# A nanobody against SH3 domain-binding glutamic acid-rich-like protein 3

The surface this nanobody covers is a patchwork of loops and helices, where prolines and isoleucines sit among lysines and arginines. The target is SH3 domain-binding glutamic acid-rich-like protein 3 from Clupeocephala, possibly just one domain of it. All structures and binding effects here, however believable, are computed rather than measured.

Target: MRKGTARSDNIQPVSTPKLFAVSDLRKTPKKVKSQQAEVMRILESKSIKYELIDISVGGAVRDEMRSKSGNPTAIPPQIFNEDQYCGNYDMFSEAVEADTVEQFLKIA

Starting nanobody: EVQLQASGGGLVQAGGSLRLSCAASRSLSDFFGMGWYRQAPGKQRELVASIARDGRTNYPDSVKGRFAISRDNAENTVYLQMNSLKPEDTAVYYCNTYDDDYEEFWGQGTQVTVSS

A model of the two together, with the target as the first chain:
């Protein structure tokens, strides 16, 4: 039992990063394909579980990606932890170079 | 093929204003988004403004309230109004567009230099 003056630590629920990406690759440019694949490859190589959110399924999912990132012109891939925006490919790539991927994903 | 022509850069004193223009070779309705980026020597290219097809805009905090993106669909032109310019705004400014399949198109840069 706490003795009354210490701040309780916030114990956050276990969370899983979400990756908004295009699964329908028929007209997807090479740049977007390669960026999405690189994000997936790195997460999997680090054994980081993630949820794939396919924006090919409709405009509502794409609008969710743009609304929640605060960027009405956002393009895939976009990375979130629950409803918290983590960043785009460039920001993810910077985190990889700095070896701070887990901090970028807010899972540490 | 999409061609983008950026113009309007120049030398301006701190506190001054400039308006950049980006003329597209196609109707702006062909793009879901249009934007302006800048790159200073030794720095990574960064977004400074974007505008969606529906007119919603986005700005990073570093320029919010000072820069305004707009467009003229009849002239196929996107503008960046830059006010209250600071020496740290000195950079090469680029416009880009994305189509509905996320294909990027980039213009050549235009130099903006802000002297103190």
């Amino acid at each position: 039992m706490r003795k009354g003056t210490a701040r309780s630590d916030n114990i956050q629920p276990v969370s899983t990063p979400k990756l908004f990406a295009v699964s329908d690759l028929r007209k997807t440019p090479k740049k977007v394909k390669s960026q999405q694949a690189e994000v997936m490859r790195i997460l999997e190589s680090k054994s980081i579980k993630y949820e794939l959110i396919d924006i090919s399924v409709g405009g509502a999912v794409r609008d969710e990606m743009r609304s929640k990132s605060g960027n009405p012109t956002a393009i895939p891939p976009q990375i979130f932890n629950e409803d918290q925006y983590c960043g785009n490919y460039d920001m993810f790539s910077e985190a990889v170079e700095a070896d701070t991927v887990e901090q970028f994903l807010k899972i540490a | 093929e999409v061609q983008l022509q950026a113009s309007g850069g120049g030398l301006v004193q701190a506190g001054g204003s400039l308006r950049l223009s980006c003329a597209a070779s196609r109707s702006l309705s062909d793009f879901f988004g249009m934007g302006w980026y800048r790159q200073a020597p030794g720095k990574q290219r960064e977004l400074v403004a974007s505008i969606a097809r529906d007119g919603r805009t986005n700005y990073p905090d570093s320029v919010k309230g000072r820069f305004a993106i707009s467009r003229d669909n009849a002239e196929n032109t996107v503008y960046l109004q830059m006010n209250s310019l600071k020496p740290e705004d000195t950079a090469v400014y680029y416009c880009n567009t994305y189509d509905d399949d996320y294909e990027e198109f980039w213009g050549q840069g235009t130099q903006v230099t802000v002297s103190s």

Numbering runs sequentially along each chain, not by an antibody scheme. Mutations are always in the nanobody. Each round is compared with the parent sequence, the best design so far, and its mutations are dropped unless stated otherwise.

## Round 1: alanine 52 to histidine, tyrosine 102 to phenylalanine

Computed binding goes down. In the parent sequence, CDR2's Ala52 rests on target Pro72, and CDR3's Tyr102 lies against target Pro29, Ile55, Ile75 and Pro76. The variant has no reliable pose, so crowding by histidine and loss of the tyrosine hydroxyl are only possible explanations.

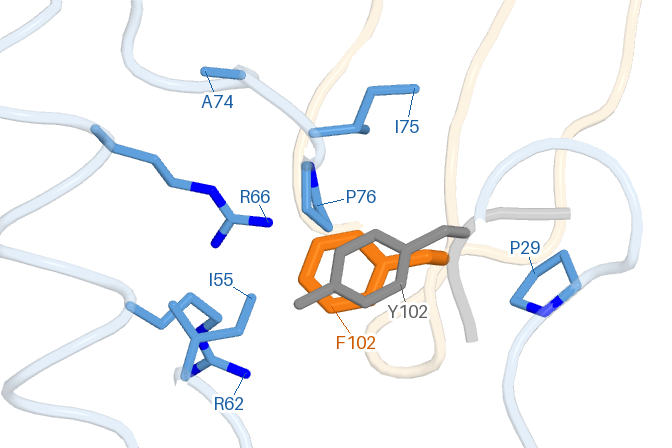
Tyrosine 102 to phenylalanine near target Ile55, Ile75 and Pro76, with the old side chain gray, the new one orange and the target blue. Throughout, dashed lines are the polar contacts of just the one model drawn; only those that persist from model to model count as bonds in the text.

## Round 2: arginine 56 to proline, tyrosine 102 to arginine

The variant is predicted to bind more weakly and cannot be placed with confidence. Proline may constrain CDR2 where Arg56 leans on target Pro72, while arginine 102 would bring charge to a nonpolar patch.

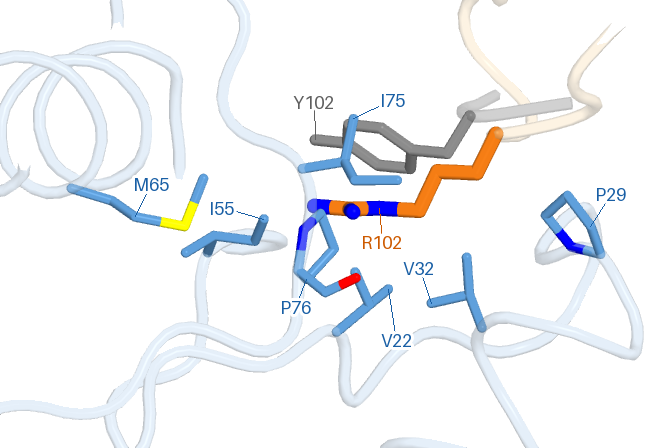
Tyrosine 102 to arginine, overlaid on the parent's pose near target Ile55 and Ile75.

## Round 3: asparagine 58 to threonine, glutamate 103 to valine

Predicted affinity falls, and the pose is uncertain. Asn58 in CDR2 hydrogen-bonds to target Asn71 and touches Pro72, while CDR3's Glu103 lies on target Pro29. Both replacements are short and branched, so they may lack the reach.

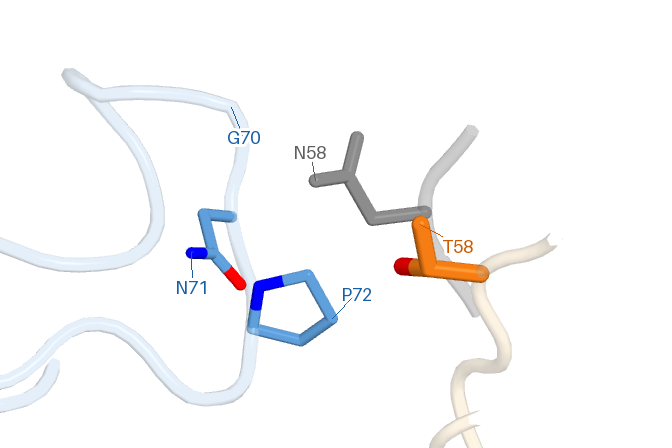
Asparagine 58 to threonine beside target Asn71 and Pro72.

## Round 4: arginine 56 to threonine, tyrosine 102 to valine

Computed binding drops, with no dependable pose. Threonine offers target Pro72 less surface than arginine does, and valine, although hydrophobic, probably cannot span the patch under the tyrosine ring.

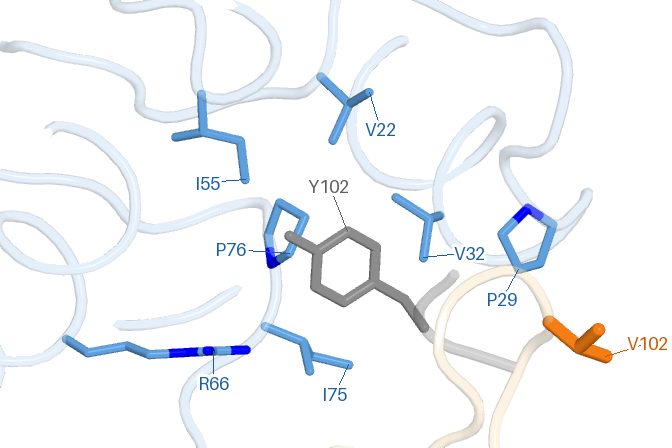
Tyrosine 102 to valine, overlaid on the parent's pose near target Ile55 and Ile75.

## Round 5: phenylalanine 32 to tyrosine, arginine 56 to asparagine

Weaker binding is predicted. CDR1's Phe32 sits against target Arg66 and Thr73, and Arg56 against target Pro72. Without a trustworthy pose, the added hydroxyl and the shortened side chain cannot be judged separately.

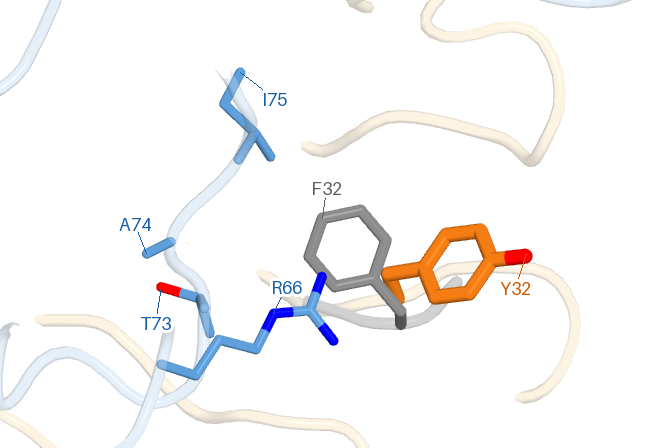
Phenylalanine 32 to tyrosine, overlaid on the parent's pose near target Arg66 and Thr73.

## Round 6: isoleucine 51 to valine, aspartate 101 to asparagine

Predicted affinity is essentially unchanged, and the parent sequence stays. Either residue at 51 only grazes target Thr73. Asn101 rests on target Lys27 just as Asp101 does, suggesting that this contact depends little on charge.

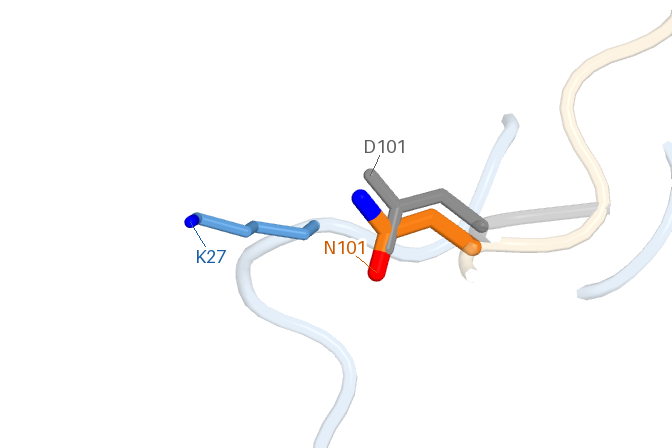
Aspartate 101 to asparagine beside target Lys27.

## Round 7: threonine 57 to isoleucine, glutamate 103 to methionine

Computed binding goes down, and no clear pose emerges. Thr57 hardly reaches target Pro72, and methionine seems a reasonable substitute for Glu103 against target Pro29, so the contacts do not explain the loss.

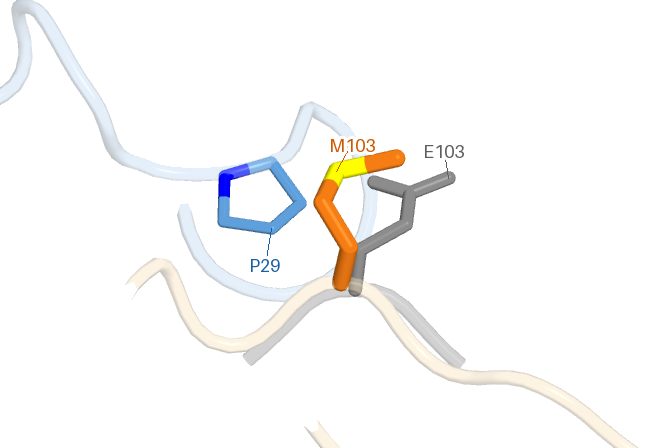
Glutamate 103 to methionine beside target Pro29.

## Round 8: serine 50 to glutamine, asparagine 58 to serine

This pair is predicted to bind more weakly, with an unresolved pose. CDR2's Ser50 hydrogen-bonds to target Thr73, as Asn58 does to target Asn71. Both replacements are polar, but glutamine may be too long and serine too short.

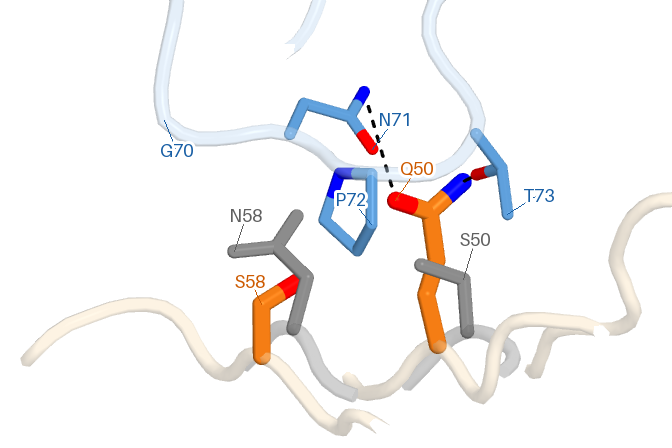
Serine 50 to glutamine and asparagine 58 to serine along target Asn71, Pro72 and Thr73.

## Round 9: asparagine 58 to phenylalanine, glutamate 103 to glutamine

Predicted affinity rises sharply, and both mutations enter the parent sequence. Phe58 gives up the hydrogen bond and the Pro72 contact but still lies against target Asn71. Gln103 stays on target Pro29, now uncharged. A broad ring at 58, a neutral side chain beside the proline, or both could be responsible.

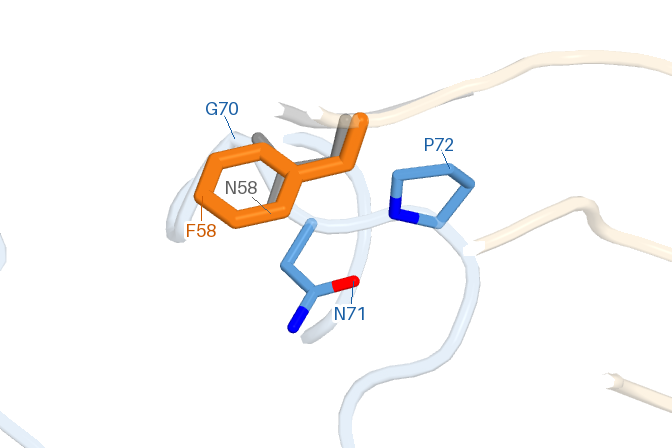
Asparagine 58 to phenylalanine beside target Asn71 and Pro72.

## Round 10: tyrosine 102 to methionine, glutamate 104 to tyrosine

Computed binding plunges, leaving no credible pose. Tyr102 now covers target Val22, Ile55, Ile75 and Pro76, and CDR3's Glu104 forms a salt bridge with target Lys31. The pair removes both that ring and that charge, and either could matter.

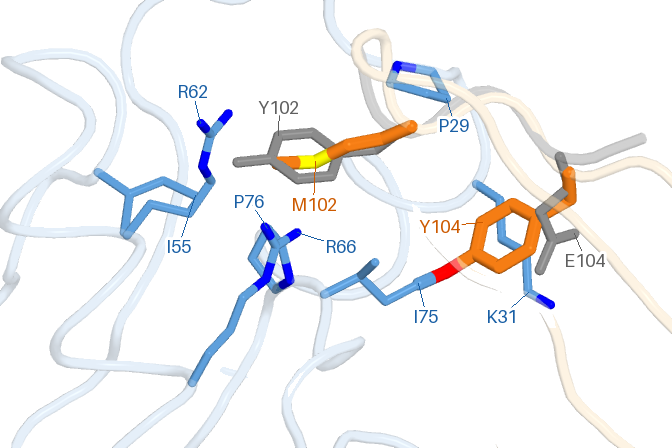
Tyrosine 102 to methionine and glutamate 104 to tyrosine near target Lys31, Ile55 and Ile75.

## Round 11: phenylalanine 58 to valine, glutamate 104 to isoleucine

Much weaker binding is predicted, and the placement is unreliable. Valine lacks the flat face that Phe58 offers target Asn71, and isoleucine cannot form a salt bridge with target Lys31.

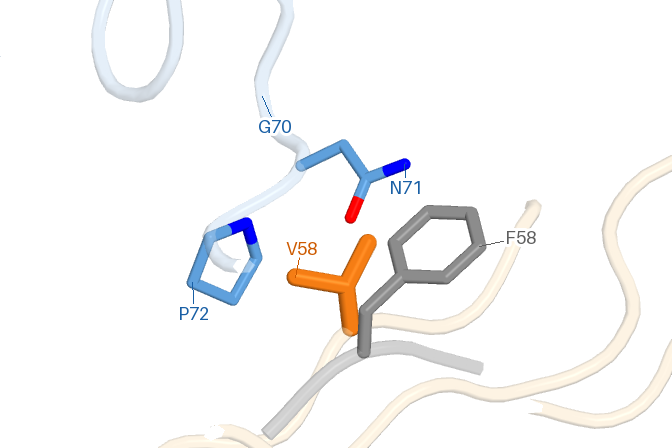
Phenylalanine 58 to valine beside target Asn71.

## Round 12: serine 50 to aspartate, tyrosine 102 to aspartate

Predicted affinity falls. The nanobody adopts a different pose, with Asp50 leaving target Thr73 to pair with Arg26, and Asp102 leaving the nonpolar patch for target Lys33. The new salt bridges apparently do not repay the lost packing and hydrogen bond.

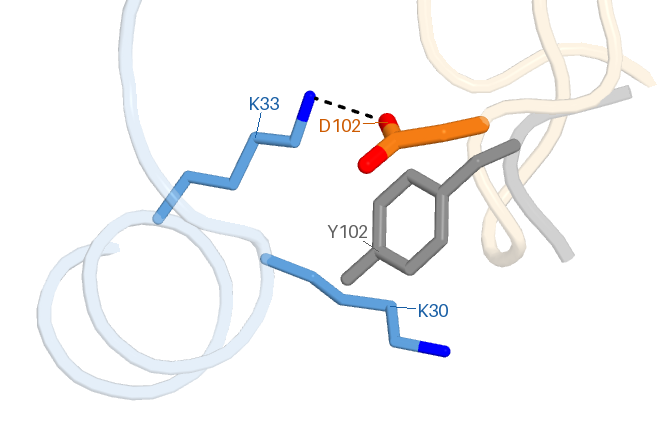
Tyrosine 102 to aspartate near target Lys30 and Lys33, with the parent overlaid on the variant's pose.

## Round 13: phenylalanine 32 to tryptophan, phenylalanine 58 to leucine

Computed binding goes down steeply, with no convincing pose. Tryptophan may be too bulky beside target Arg66 and Thr73, while leucine takes the aromatic ring away from target Asn71.

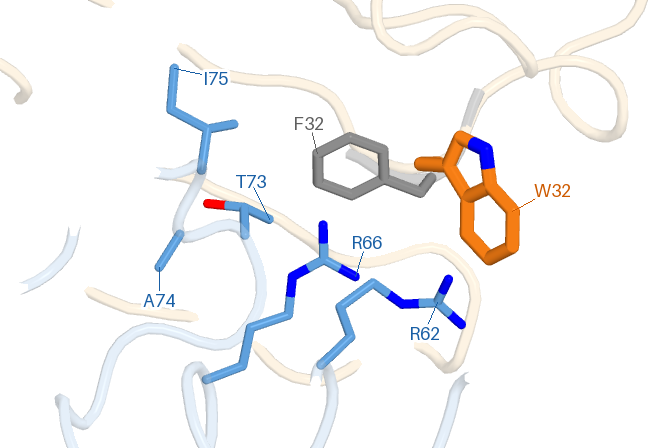
Phenylalanine 32 to tryptophan, overlaid on the parent's pose near target Arg66 and Thr73.

## Round 14: phenylalanine 32 to tyrosine, threonine 57 to histidine

The variant is predicted to bind more tightly and becomes the parent sequence. Tyr32 keeps target Arg66 and trades Thr73 packing for a hydrogen bond to the Pro72 backbone. The nanobody's Tyr98 picks up Thr73, hydrogen-bonding to its backbone, while Ala52 loses Pro72. Like threonine, His57 only brushes Pro72.

The new hydrogen bonds are a plausible cause, though neither mutation is isolated. Tyr32 also appears in round 5, so that loss may reflect Asn56 or the earlier background.

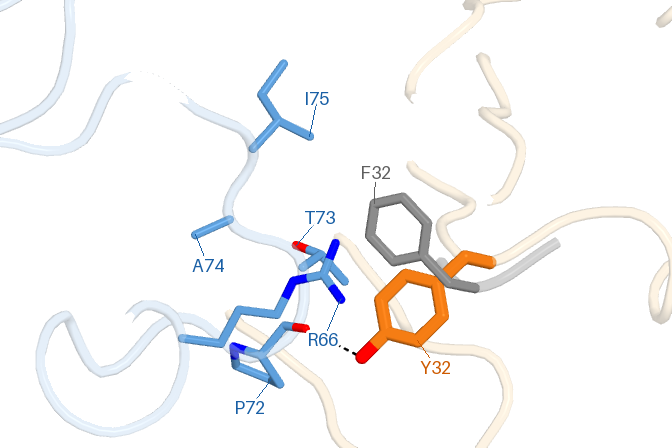
Phenylalanine 32 to tyrosine near target Arg66, Pro72 and Thr73.

## Round 15: tyrosine 32 to aspartate, serine 50 to valine

Computed binding declines. Asp32 gains a salt bridge with target Arg66 but loses the ring and the backbone hydrogen bond. Val50 touches target Thr73 but has no hydroxyl to bond with it. Tyr98 also lets go of Thr73, although Ala52 regains Pro72. These losses seem to outweigh the new charge pair.

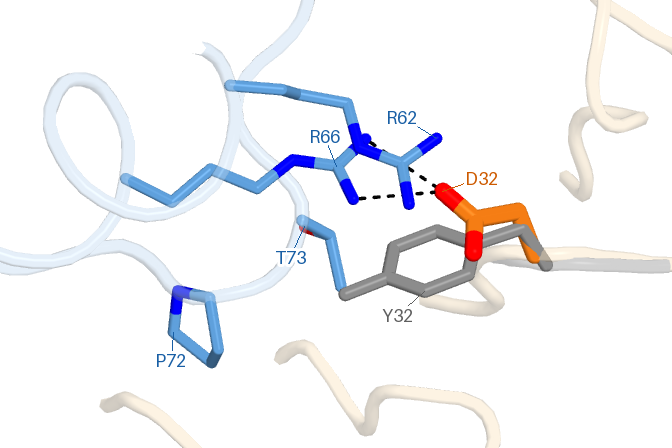
Tyrosine 32 to aspartate near target Arg62 and Arg66.

## Round 16: aspartate 101 to serine, tyrosine 102 to methionine

Predicted affinity falls a long way, and the pose is in doubt. Serine offers target Lys27 less surface, and flexible methionine replaces the ring over target Ile55 and Ile75. Since 101 tolerates asparagine, and Met102 also features in round 10, methionine is the likelier cause.

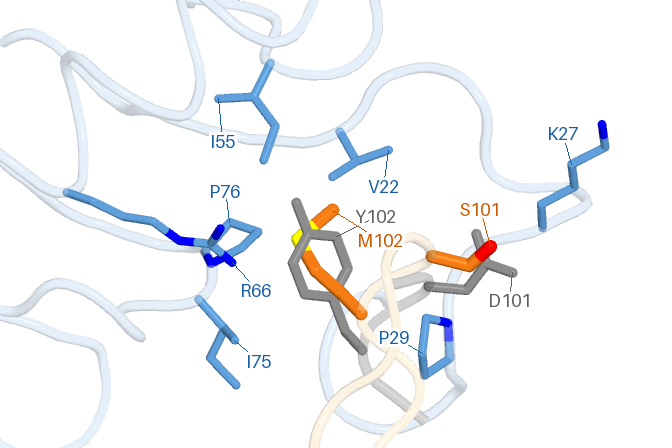
Aspartate 101 to serine and tyrosine 102 to methionine near target Lys27, Ile55 and Ile75.

## Round 17: glycine 33 to alanine, glutamine 103 to tryptophan

Computed binding goes up greatly, and both mutations are kept. Where Gly33 in CDR1 scarcely meets target Thr73, alanine's methyl group makes solid contact. Trp103 stays on target Pro29 and adds a hydrogen bond to the Lys27 backbone. Aromatic rings often stack well on proline, and tryptophan also carries an NH donor.

Tyr32 now touches target Arg62 and Thr73, and its backbone hydrogen bond moves from Pro72 to Ala74, while Tyr98 releases Thr73. Either mutation could drive the gain.

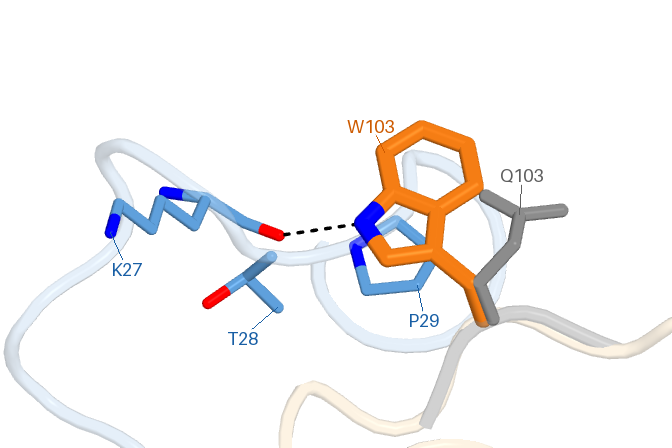
Glutamine 103 to tryptophan beside target Lys27, Thr28 and Pro29.

## Round 18: tyrosine 32 to histidine, aspartate 100 to serine

The design is predicted to bind far more weakly and has no firm pose. Histidine probably cannot match Tyr32's reach across target Arg62, Arg66, Thr73, Ala74 and Ile75. Serine also removes the salt bridge between CDR3's Asp100 and target Arg62.

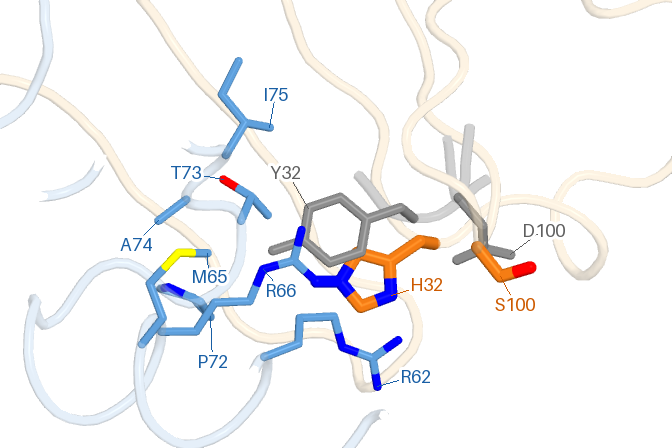
Tyrosine 32 to histidine and aspartate 100 to serine near target Arg62, Arg66 and Ala74.

## What this target wants from a binder

The best design comes from round 17 and carries Tyr32, Ala33, His57, Phe58 and Trp103. It has a confidently modelled interface and far higher predicted affinity than the start.

Final nanobody: EVQLQASGGGLVQAGGSLRLSCAASRSLSDFYAMGWYRQAPGKQRELVASIARDGRHFYPDSVKGRFAISRDNAENTVYLQMNSLKPEDTAVYYCNTYDDDYWEFWGQGTQVTVSS

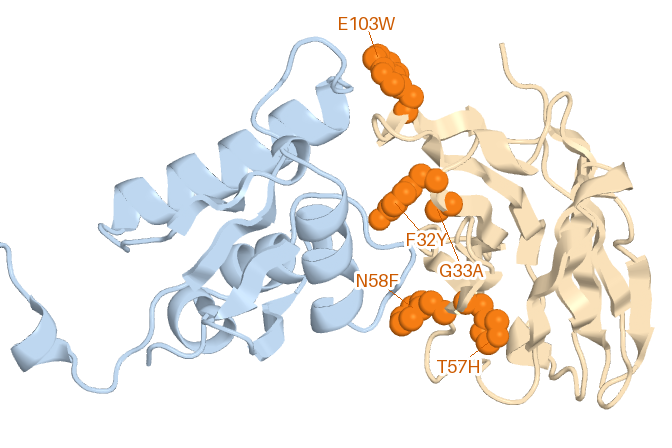
The final complex, with the target pale blue, the nanobody pale orange and side chains that differ from the start as orange spheres.

Because mutations come in pairs, single-position preferences are inferences. The predictions favor aromatic rings: Tyr32 beside target Arg62 and Arg66, Phe58 on target Asn71, and Trp103 on target Pro29. Tyr102 covers the target's nonpolar patch and finally hydrogen-bonds to Arg62, and every variant replacing it is predicted to bind more weakly.

Around the target loop at Pro72 and Thr73, the predictions favor small Ala33, Ser50 and Ala52. They also favor keeping Arg56 against Pro72, despite its like charge near target Arg66. Acidic residues suit the target's basic side chains, with Asp54 meeting Arg66, Asp100 meeting Arg62 and Glu104 meeting Lys31. Positions 51 and 101 appear to tolerate conservative changes.

The predictions argue against shrinking those rings, enlarging the small residues at 50 and 52, removing the acids at 100 and 104, or trading aromatic packing for a new salt bridge.